# A minibinder against a Bdellovibrionales TUDOR domain protein

The target was the hypervirulence associated protein TUDOR domain-containing protein from Bdellovibrionales.

Target sequence: MKPFKVHDKVQWQWLGRAIVGTVEEVYLESVTRIIKGKSITRHGSPEKPAYLVKSEAGNEALKLHTELQPHKKSKSPFKIFSDE

Starting minibinder: SNEVEKEIAEMRKYLEKVLKKYKSKKTIVKHMLDYMPNQFSSLMSDEDDEESKRNKRRVYYLRSQLKKMAKNHPLFKNLSDEELDALFNEVLKQ

Co-folded model of the target and the binder:
């Protein structure tokens, strides 16, 4: 399992709609945050981290690793010129 | 009053703001559909406990209420149910 890092661009599904955002924090243990006036808990672990993510619209959510996908990978200049 | 009734009232208030601010039906529908994940994103969870299941059903109910509010509004009342559904589906595919 490769955990996401702070600043990684990610996406998640919300009722079949892809929401794009960025990882703000990584939790290797259970975490509780107040989001939109509600206490939200996610049970993170080293095997299945929890993440605070922020959508492009600026809304926060707590998500487990299994609920996230990478959205885009940055192209480095070296990858562009790679012969491999 | 229960929390779902308060959430419905907030959705109606939001819809009124969007209808005053925008003139395009597609733009209004986009803001309505965005409202759901913007306000309730954390209520949807892959965890399988009873609270997560209850929150998921609540989100589905609230989405149905938002669509009903749109169908009843004068801006959309001259569309058939099929035309309104097609507009919602078109925006969802974007």
């Amino acid at each position: 399992m490769k955990p996401f890092k702070v600043h990684d661009k990610v996406q998640w599904q919300w009722l079949g709609r892809a929401i794009v955002g960025t990882v703000e924090e990584v939790y290797l243990e259970s975490v509780t945050r107040i989001i939109k006036g509600k206490s939200i808990t996610r049970h993170g672990s080293p095997e299945k981290p929890a993440y605070l993510v922020k959508s492009e619209a600026g809304n926060e959510a707590l998500k487990l690793h299994t609920e996230l996908q990478p959205h885009k990978k940055s192209k480095s200049p070296f990858k562009i010129f790679s012969d491999e | 009053s229960n929390e779902v009734e308060k959430e419905i009232a907030e959705m109606r208030k939001y819809l009124e703001k969007v209808l005053k601010k925008y003139k395009s039906k597609k733009t209004i529908v986009k803001h309505m559909l965005d409202y759901m994940p913007n306000q309730f994103s954390s209520l949807m969870s892959d965890e399988d406990d009873e609270e997560s299941k209850r929150n998921k059903r609540r989100v589905y109910y609230l989405r149905s209420q938002l669509k009903k509010m749109a169908k009843n509004h004068p801006l959309f009342k001259n569309l058939s149910d099929e035309e309104l559904d097609a507009l919602f589906n078109e925006v969802l595919k974007q």

All structures and changes in binding described here were predicted computationally, and none was confirmed by measurement.

## Around target W14 and R17

The first mutant combined M44→I and Y60→F. In the binder's loop, M44 lay against target W14 and L15 and made a backbone hydrogen bond to K63, while Y60 in helix 3 rested on L15. The pair was predicted to impair binding severely. No reliable pose emerged, so I could not separate the effect of a branched residue in the loop from that of the missing hydroxyl.

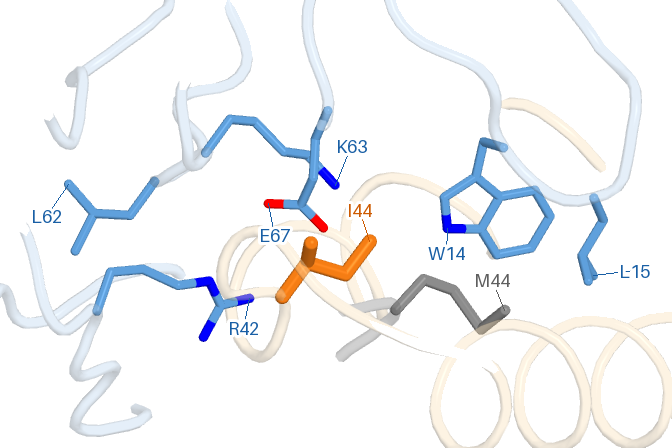
M44→I laid onto the earlier pose near target W14, L15 and K63, with the old side chain gray, the new one orange and target residues blue. In every panel, a dashed line is a polar contact in that particular model; a bond that most other predictions lack is treated as absent in the text.

Next came P37→Q and R63→Y. P37 in helix 2 sat on target W14 and I19, and R63 in helix 3 grazed L15. In the model, these rendered the binder far more potent, and the mutant became the working design. Q37 kept both contacts and added a hydrogen bond to target R17, while Y63 had no steady partner. Replacing proline may also have regularized the helix, though neither mutation was tested alone.

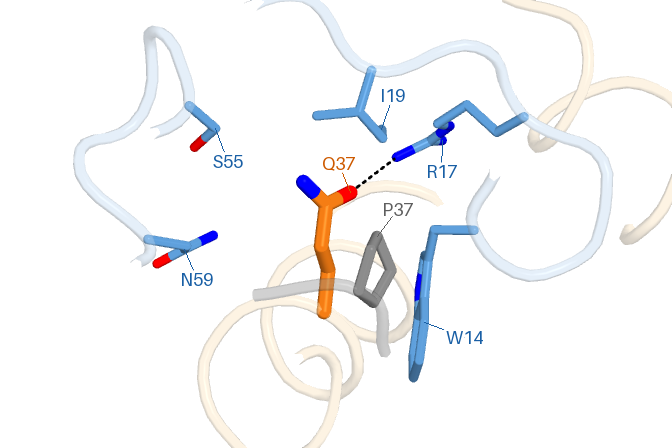
P37→Q beside target W14, R17 and I19.

Q37→K and F40→S replaced that glutamine and a phenylalanine that only brushed target W14 and K38. My read on the prediction was a large loss in affinity. K37 still covered target W14 and I19 but put a positive charge beside R17, a plausible repulsion. S40 hydrogen-bonded to target W14, though losing the ring may have weakened the binder's own packing.

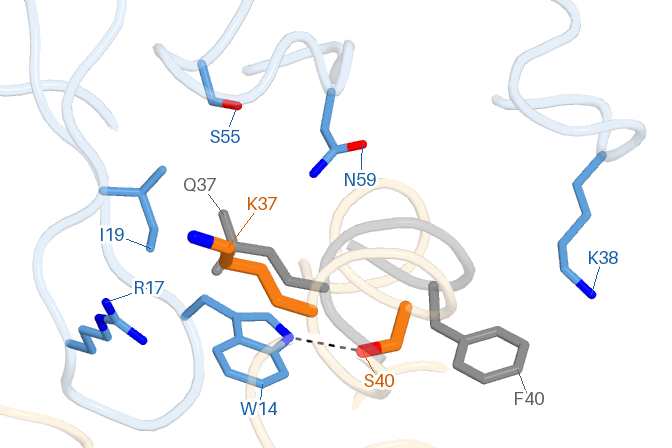
Q37→K and F40→S near target W14, R17, I19 and K38.

N38→L and S41→W both lay in helix 2. N38 had hydrogen-bonded to target K36 and N59, and S41 had touched W14. I flagged this mutant as predicted to be much looser than the working design. W41 spread across target W12, W14, I19, S55 and N59 through A61, but L38 could not keep the hydrogen bonds, and binder D34 and Q37 both lost their bonds to target R17. The added surface may have come at the expense of the polar contacts.

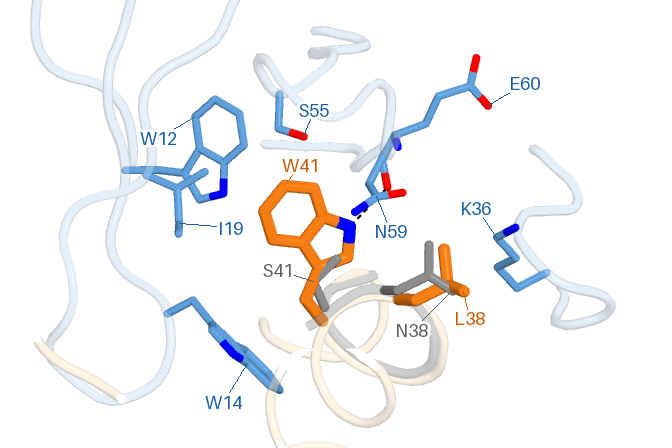
S41→W and N38→L among target W12, W14, I19, K36 and N59.

## The loop at target R42

S45→D changed a loop serine that nestled against target R42. It was predicted to impair binding sharply. D45 made only glancing contact with target R42 and E67, and binder E47 lost its hydrogen bond to target H43. No salt bridge to the arginine appeared, and I suspect another carboxylate was unwelcome so close to binder D46 and target E67.

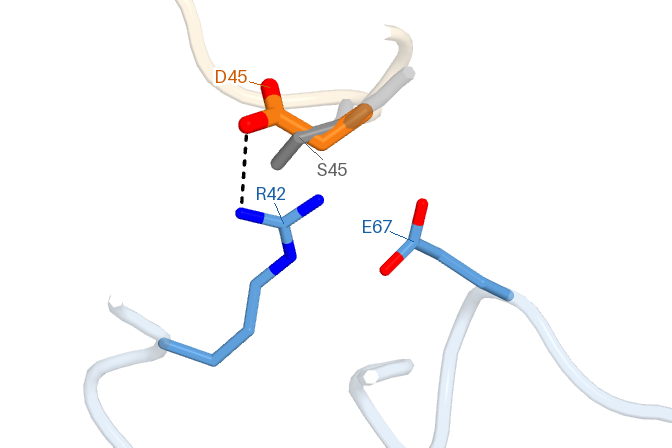
S45→D with target R42 and E67.

## Helix 2 along the target's strands

M36→L and F40→Y altered a methionine lying on target W14 and the phenylalanine that skimmed W14 and K38. The modelled binder was about as potent as the working design, which I therefore retained. L36 still lay on target W14, and Y40 made a backbone hydrogen bond to it and leaned on K38. Binder N38 lost its bond to target N59, so gains and losses may have cancelled.

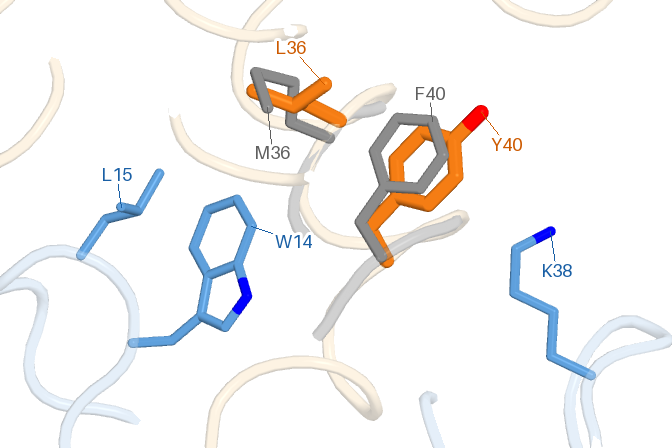
F40→Y and M36→L near target W14, L15 and K38.

N38→D and S41→F returned to the asparagine that bonded to target K36 and N59 and the serine on W14. Here my read was a predicted gain in affinity, and this became the working design. F41 reached target W12, W14, I19, S55 and N59 through A61, while D38 kept the hydrogen bond to N59. The ring covered the same patch as tryptophan had, this time with the bonds to target R17 intact. That combination probably helped, although the credit could not be divided.

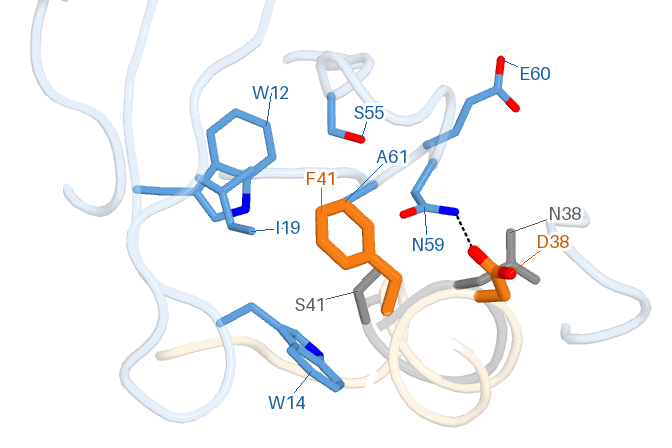
S41→F and N38→D with target W12, W14, I19, N59 and A61.

L33→F and F41→Y changed a leucine at the fringe of target W14 and R17, along with the new ring. I flagged the pair as much looser in prediction. F33 settled on target W14, L15 and R17. Y41 hydrogen-bonded to target W12 but no longer reached S55 or E60, and binder Q37 lost its bonds to target R17 and N59. Either the hydroxyl or the bulk at 33 could have shifted the helix.

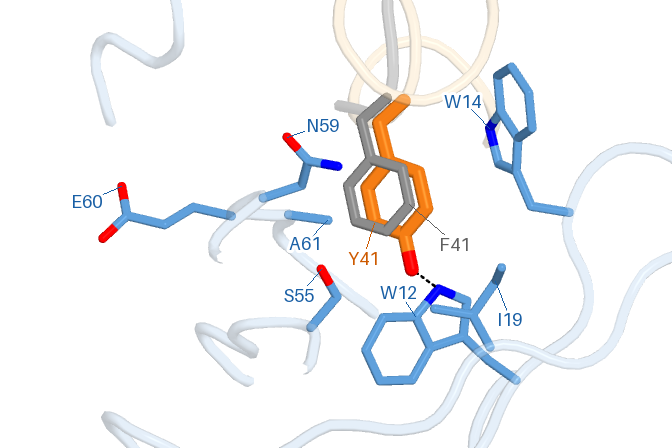
F41→Y among target W12, W14, I19, S55 and E60.

## Helix 4 at target R17

F40→V and L92→R involved the lightly engaged phenylalanine and a helix 4 leucine that lay on target R17 and made a backbone hydrogen bond to it. Together they were predicted to impair binding greatly. V40 touched target W14 and R92 bonded to the L15 backbone, but binder Q37 and D38 both let go of target N59. Setting arginine against arginine was a likely cost, as was again removing the ring at 40.

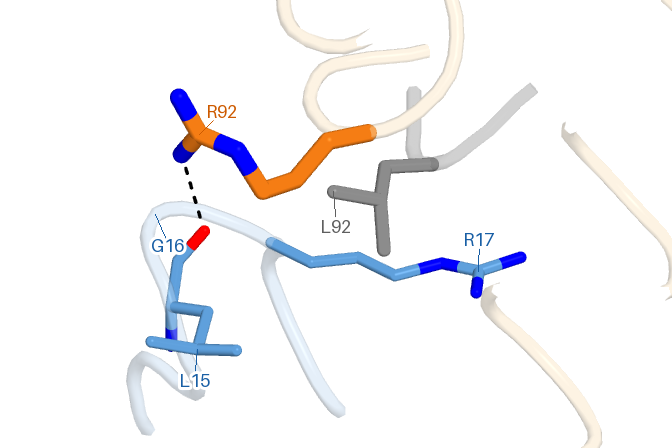
L92→R beside target L15, G16 and R17.

L92→I changed the same leucine on its own. It rendered the modelled binder more potent and was carried into the working design. I92 gave up the backbone bond but fitted against both target G16 and R17. Backbone hydrogen bonds also appeared from binder D38 to target K36 and from F41 to W14. The branched, uncharged side chain may have suited the exposed glycine turn and helped seat helix 2.

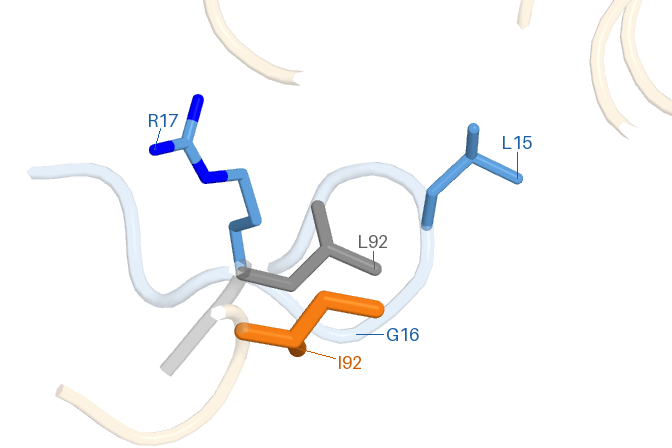
L92→I against target L15, G16 and R17.

## The rim, from target K36 to H43

D49→E and S52→T each added a carbon at the periphery, where D49 grazed target H43 and S52 grazed R42. My read on the computed result was a large loss in affinity. The mutant had no dependable pose, and such faint original contacts did not explain why.

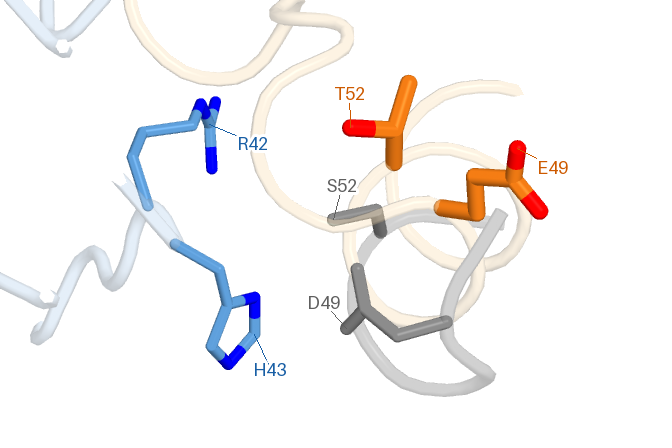
D49→E and S52→T laid onto the earlier pose near target R42 and H43.

E7→N and E47→S removed acidic side chains. E7 in helix 1 hardly reached target K38, whereas E47 lay along R42, H43 and L64 and hydrogen-bonded to H43. I flagged this one as indistinguishable from the working design in prediction, and it was not kept. N7 had no steady contact and S47 retained only target R42. A new hydrogen bond from binder S45 to target E67 may have compensated.

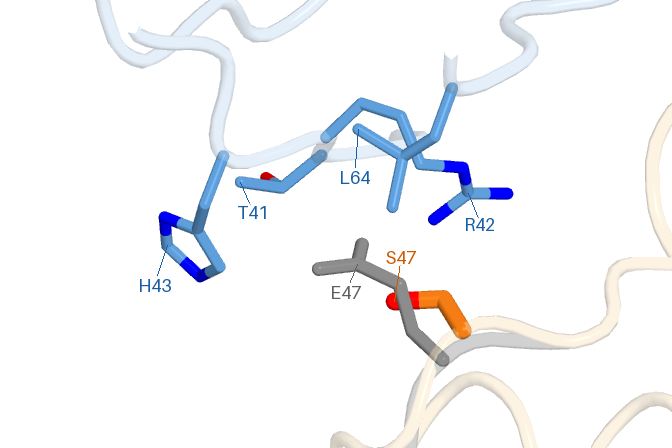
E47→S near target R42, H43 and L64.

D38→A trimmed the residue that hydrogen-bonded to target N59 and, through the backbone, to K36. It was predicted to impair binding. A38 scarcely touched either, and binder F41 slipped off target E60, although E7 gained a salt bridge to K38. As a lone mutation, this suggested that the short polar side chain contributed in its own right.

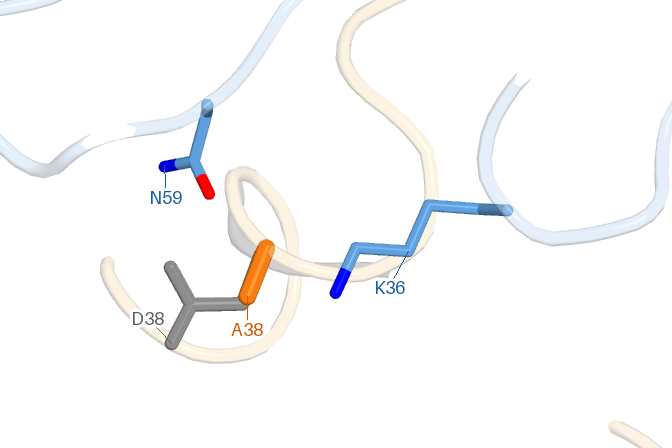
D38→A with target K36 and N59.

E47→S was then paired with D49→L, removing the glutamate's bonds to target H43 and the aspartate that brushed it. The modelled potency was about equal, and the working design stood. S47 again held only target R42, L49 rested on T41 and H43, and the bond from binder S45 to target E67 reappeared. E47 seemed dispensable despite its extensive contacts.

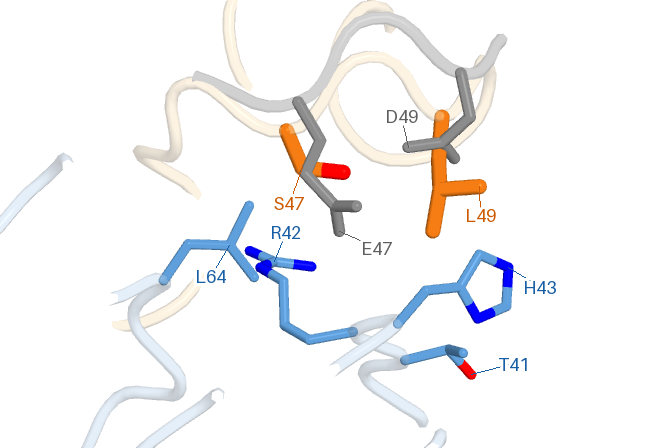
E47→S and D49→L near target T41, R42, H43 and L64.

## The flanks of target W14

L33→Y and Q37→Y replaced the fringe leucine and the glutamine that lay on target W14 and bonded to R17. My read was a steep predicted loss in affinity. Y33 hydrogen-bonded to the target W14 backbone, and Y37 covered W14, I19 and N59 without bonding to R17. Binder M36 came off target W14 and F41 lost its backbone bond there, suggesting that the added rings crowded their neighbors.

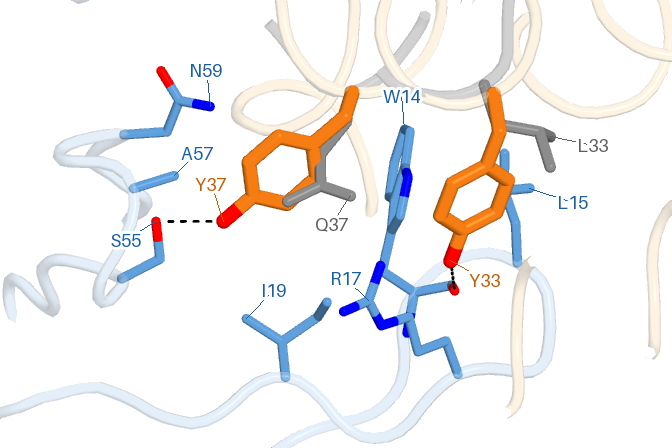
Q37→Y and L33→Y around target W14, R17, I19 and N59.

D38→H and M44→F changed the aspartate bonded to target K36 and N59 and the methionine that lay on W14, with backbone bonds to R42 and K63. I flagged the mutant as predicted to be far looser. H38 kept only the bond to target N59. F44 touched target W14 and L15 but lost the R42 bond, and binder M36 left W14. A rigid ring may have fitted less well than flexible methionine, though H38 could equally have been responsible.

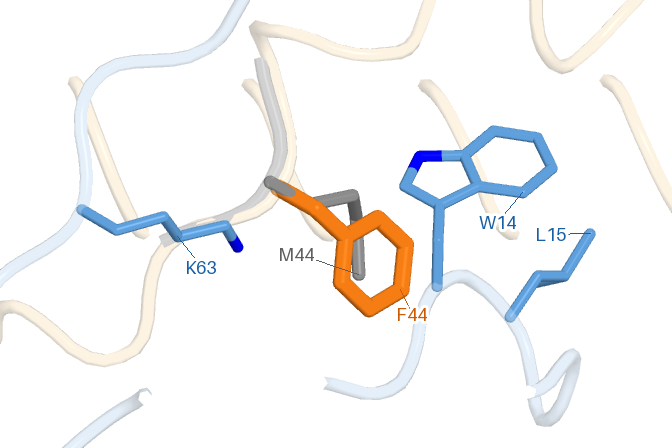
M44→F beside target W14, L15 and K63.

Q39→I changed a helix 2 glutamine in only slight contact with target K36 and K38. It was predicted to impair binding. I39 found no steady partner, binder D38 lost its backbone bond to target K36, and F41 lost its hold on W14. The effect looked indirect, perhaps because a β-branched residue altered how the helix sat.

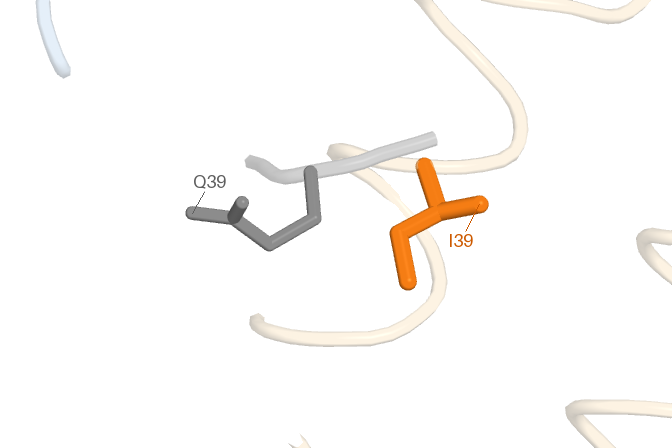
Q39→I with the old binder laid onto the new pose and no target residue close enough to draw.

Q37→N and S52→Q shortened the glutamine that reached target W14 and R17 and lengthened the serine that skimmed R42. In the model they rendered the binder far less potent. N37 hydrogen-bonded to target W14 instead of R17, while Q52 remained marginal. Binder D38 and F41 lost their backbone bonds, and F41 left target I19. Asparagine was probably too short, although both mutants that changed S52 fared badly in prediction.

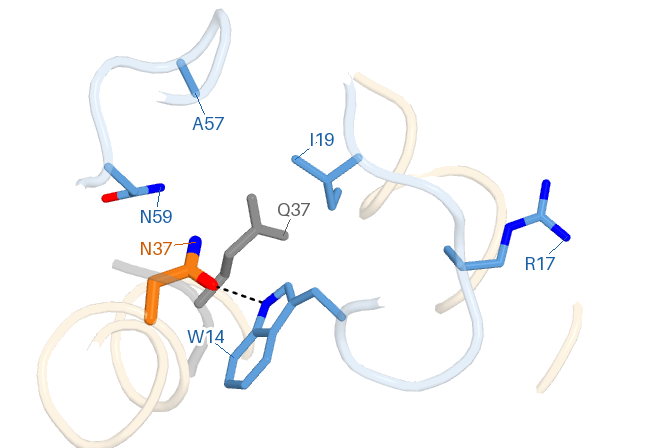
Q37→N near target W14, R17 and I19.

## The whole interface

The best design carried P37→Q, N38→D, S41→F, R63→Y and L92→I. It had a confidently modelled interface and was predicted to bind far better than the starting minibinder.

Final sequence: SNEVEKEIAEMRKYLEKVLKKYKSKKTIVKHMLDYMQDQFFSLMSDEDDEESKRNKRRVYYLYSQLKKMAKNHPLFKNLSDEELDALFNEVIKQ

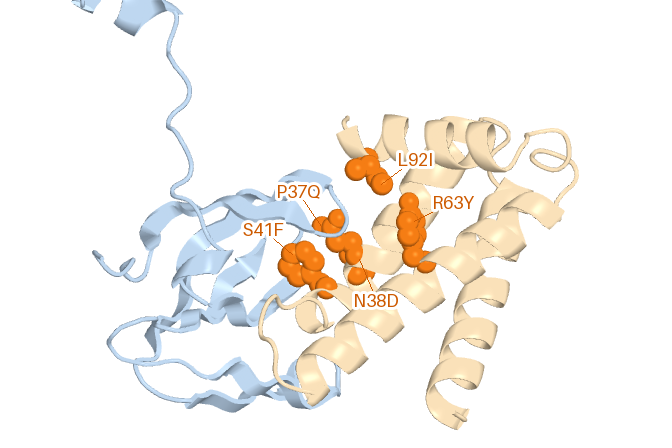
The final complex, with the target pale blue, the binder pale orange and side chains that differ from the start as orange spheres.

The predictions favored a hydrophobic collar around target W14 and L15, edged with polar contacts. Phenylalanine at binder position 41 covered the patch from target W12 to A61, with M36, M44, V59, Y60 and Y63 completing the collar. Target R17 was best met by a salt bridge from binder D34, a long neutral glutamine at 37 and isoleucine at 92. Position 38 favored a short polar residue able to bond to target N59, and the loop favored serine at 45. Positions 7 and 47 appeared tolerant, as did leucine at 36 and tyrosine at 40.

The clearest predicted liabilities, each tested alone, were aspartate at 45, alanine at 38 and isoleucine at 39. Paired mutations argued more tentatively against positive charge near target R17, rings at 33 or 37, larger rings at 41, losing the ring at 40, and replacing M44 or S52. Extra contacts tended not to pay in these models when they displaced the hydrogen bonds along helix 2.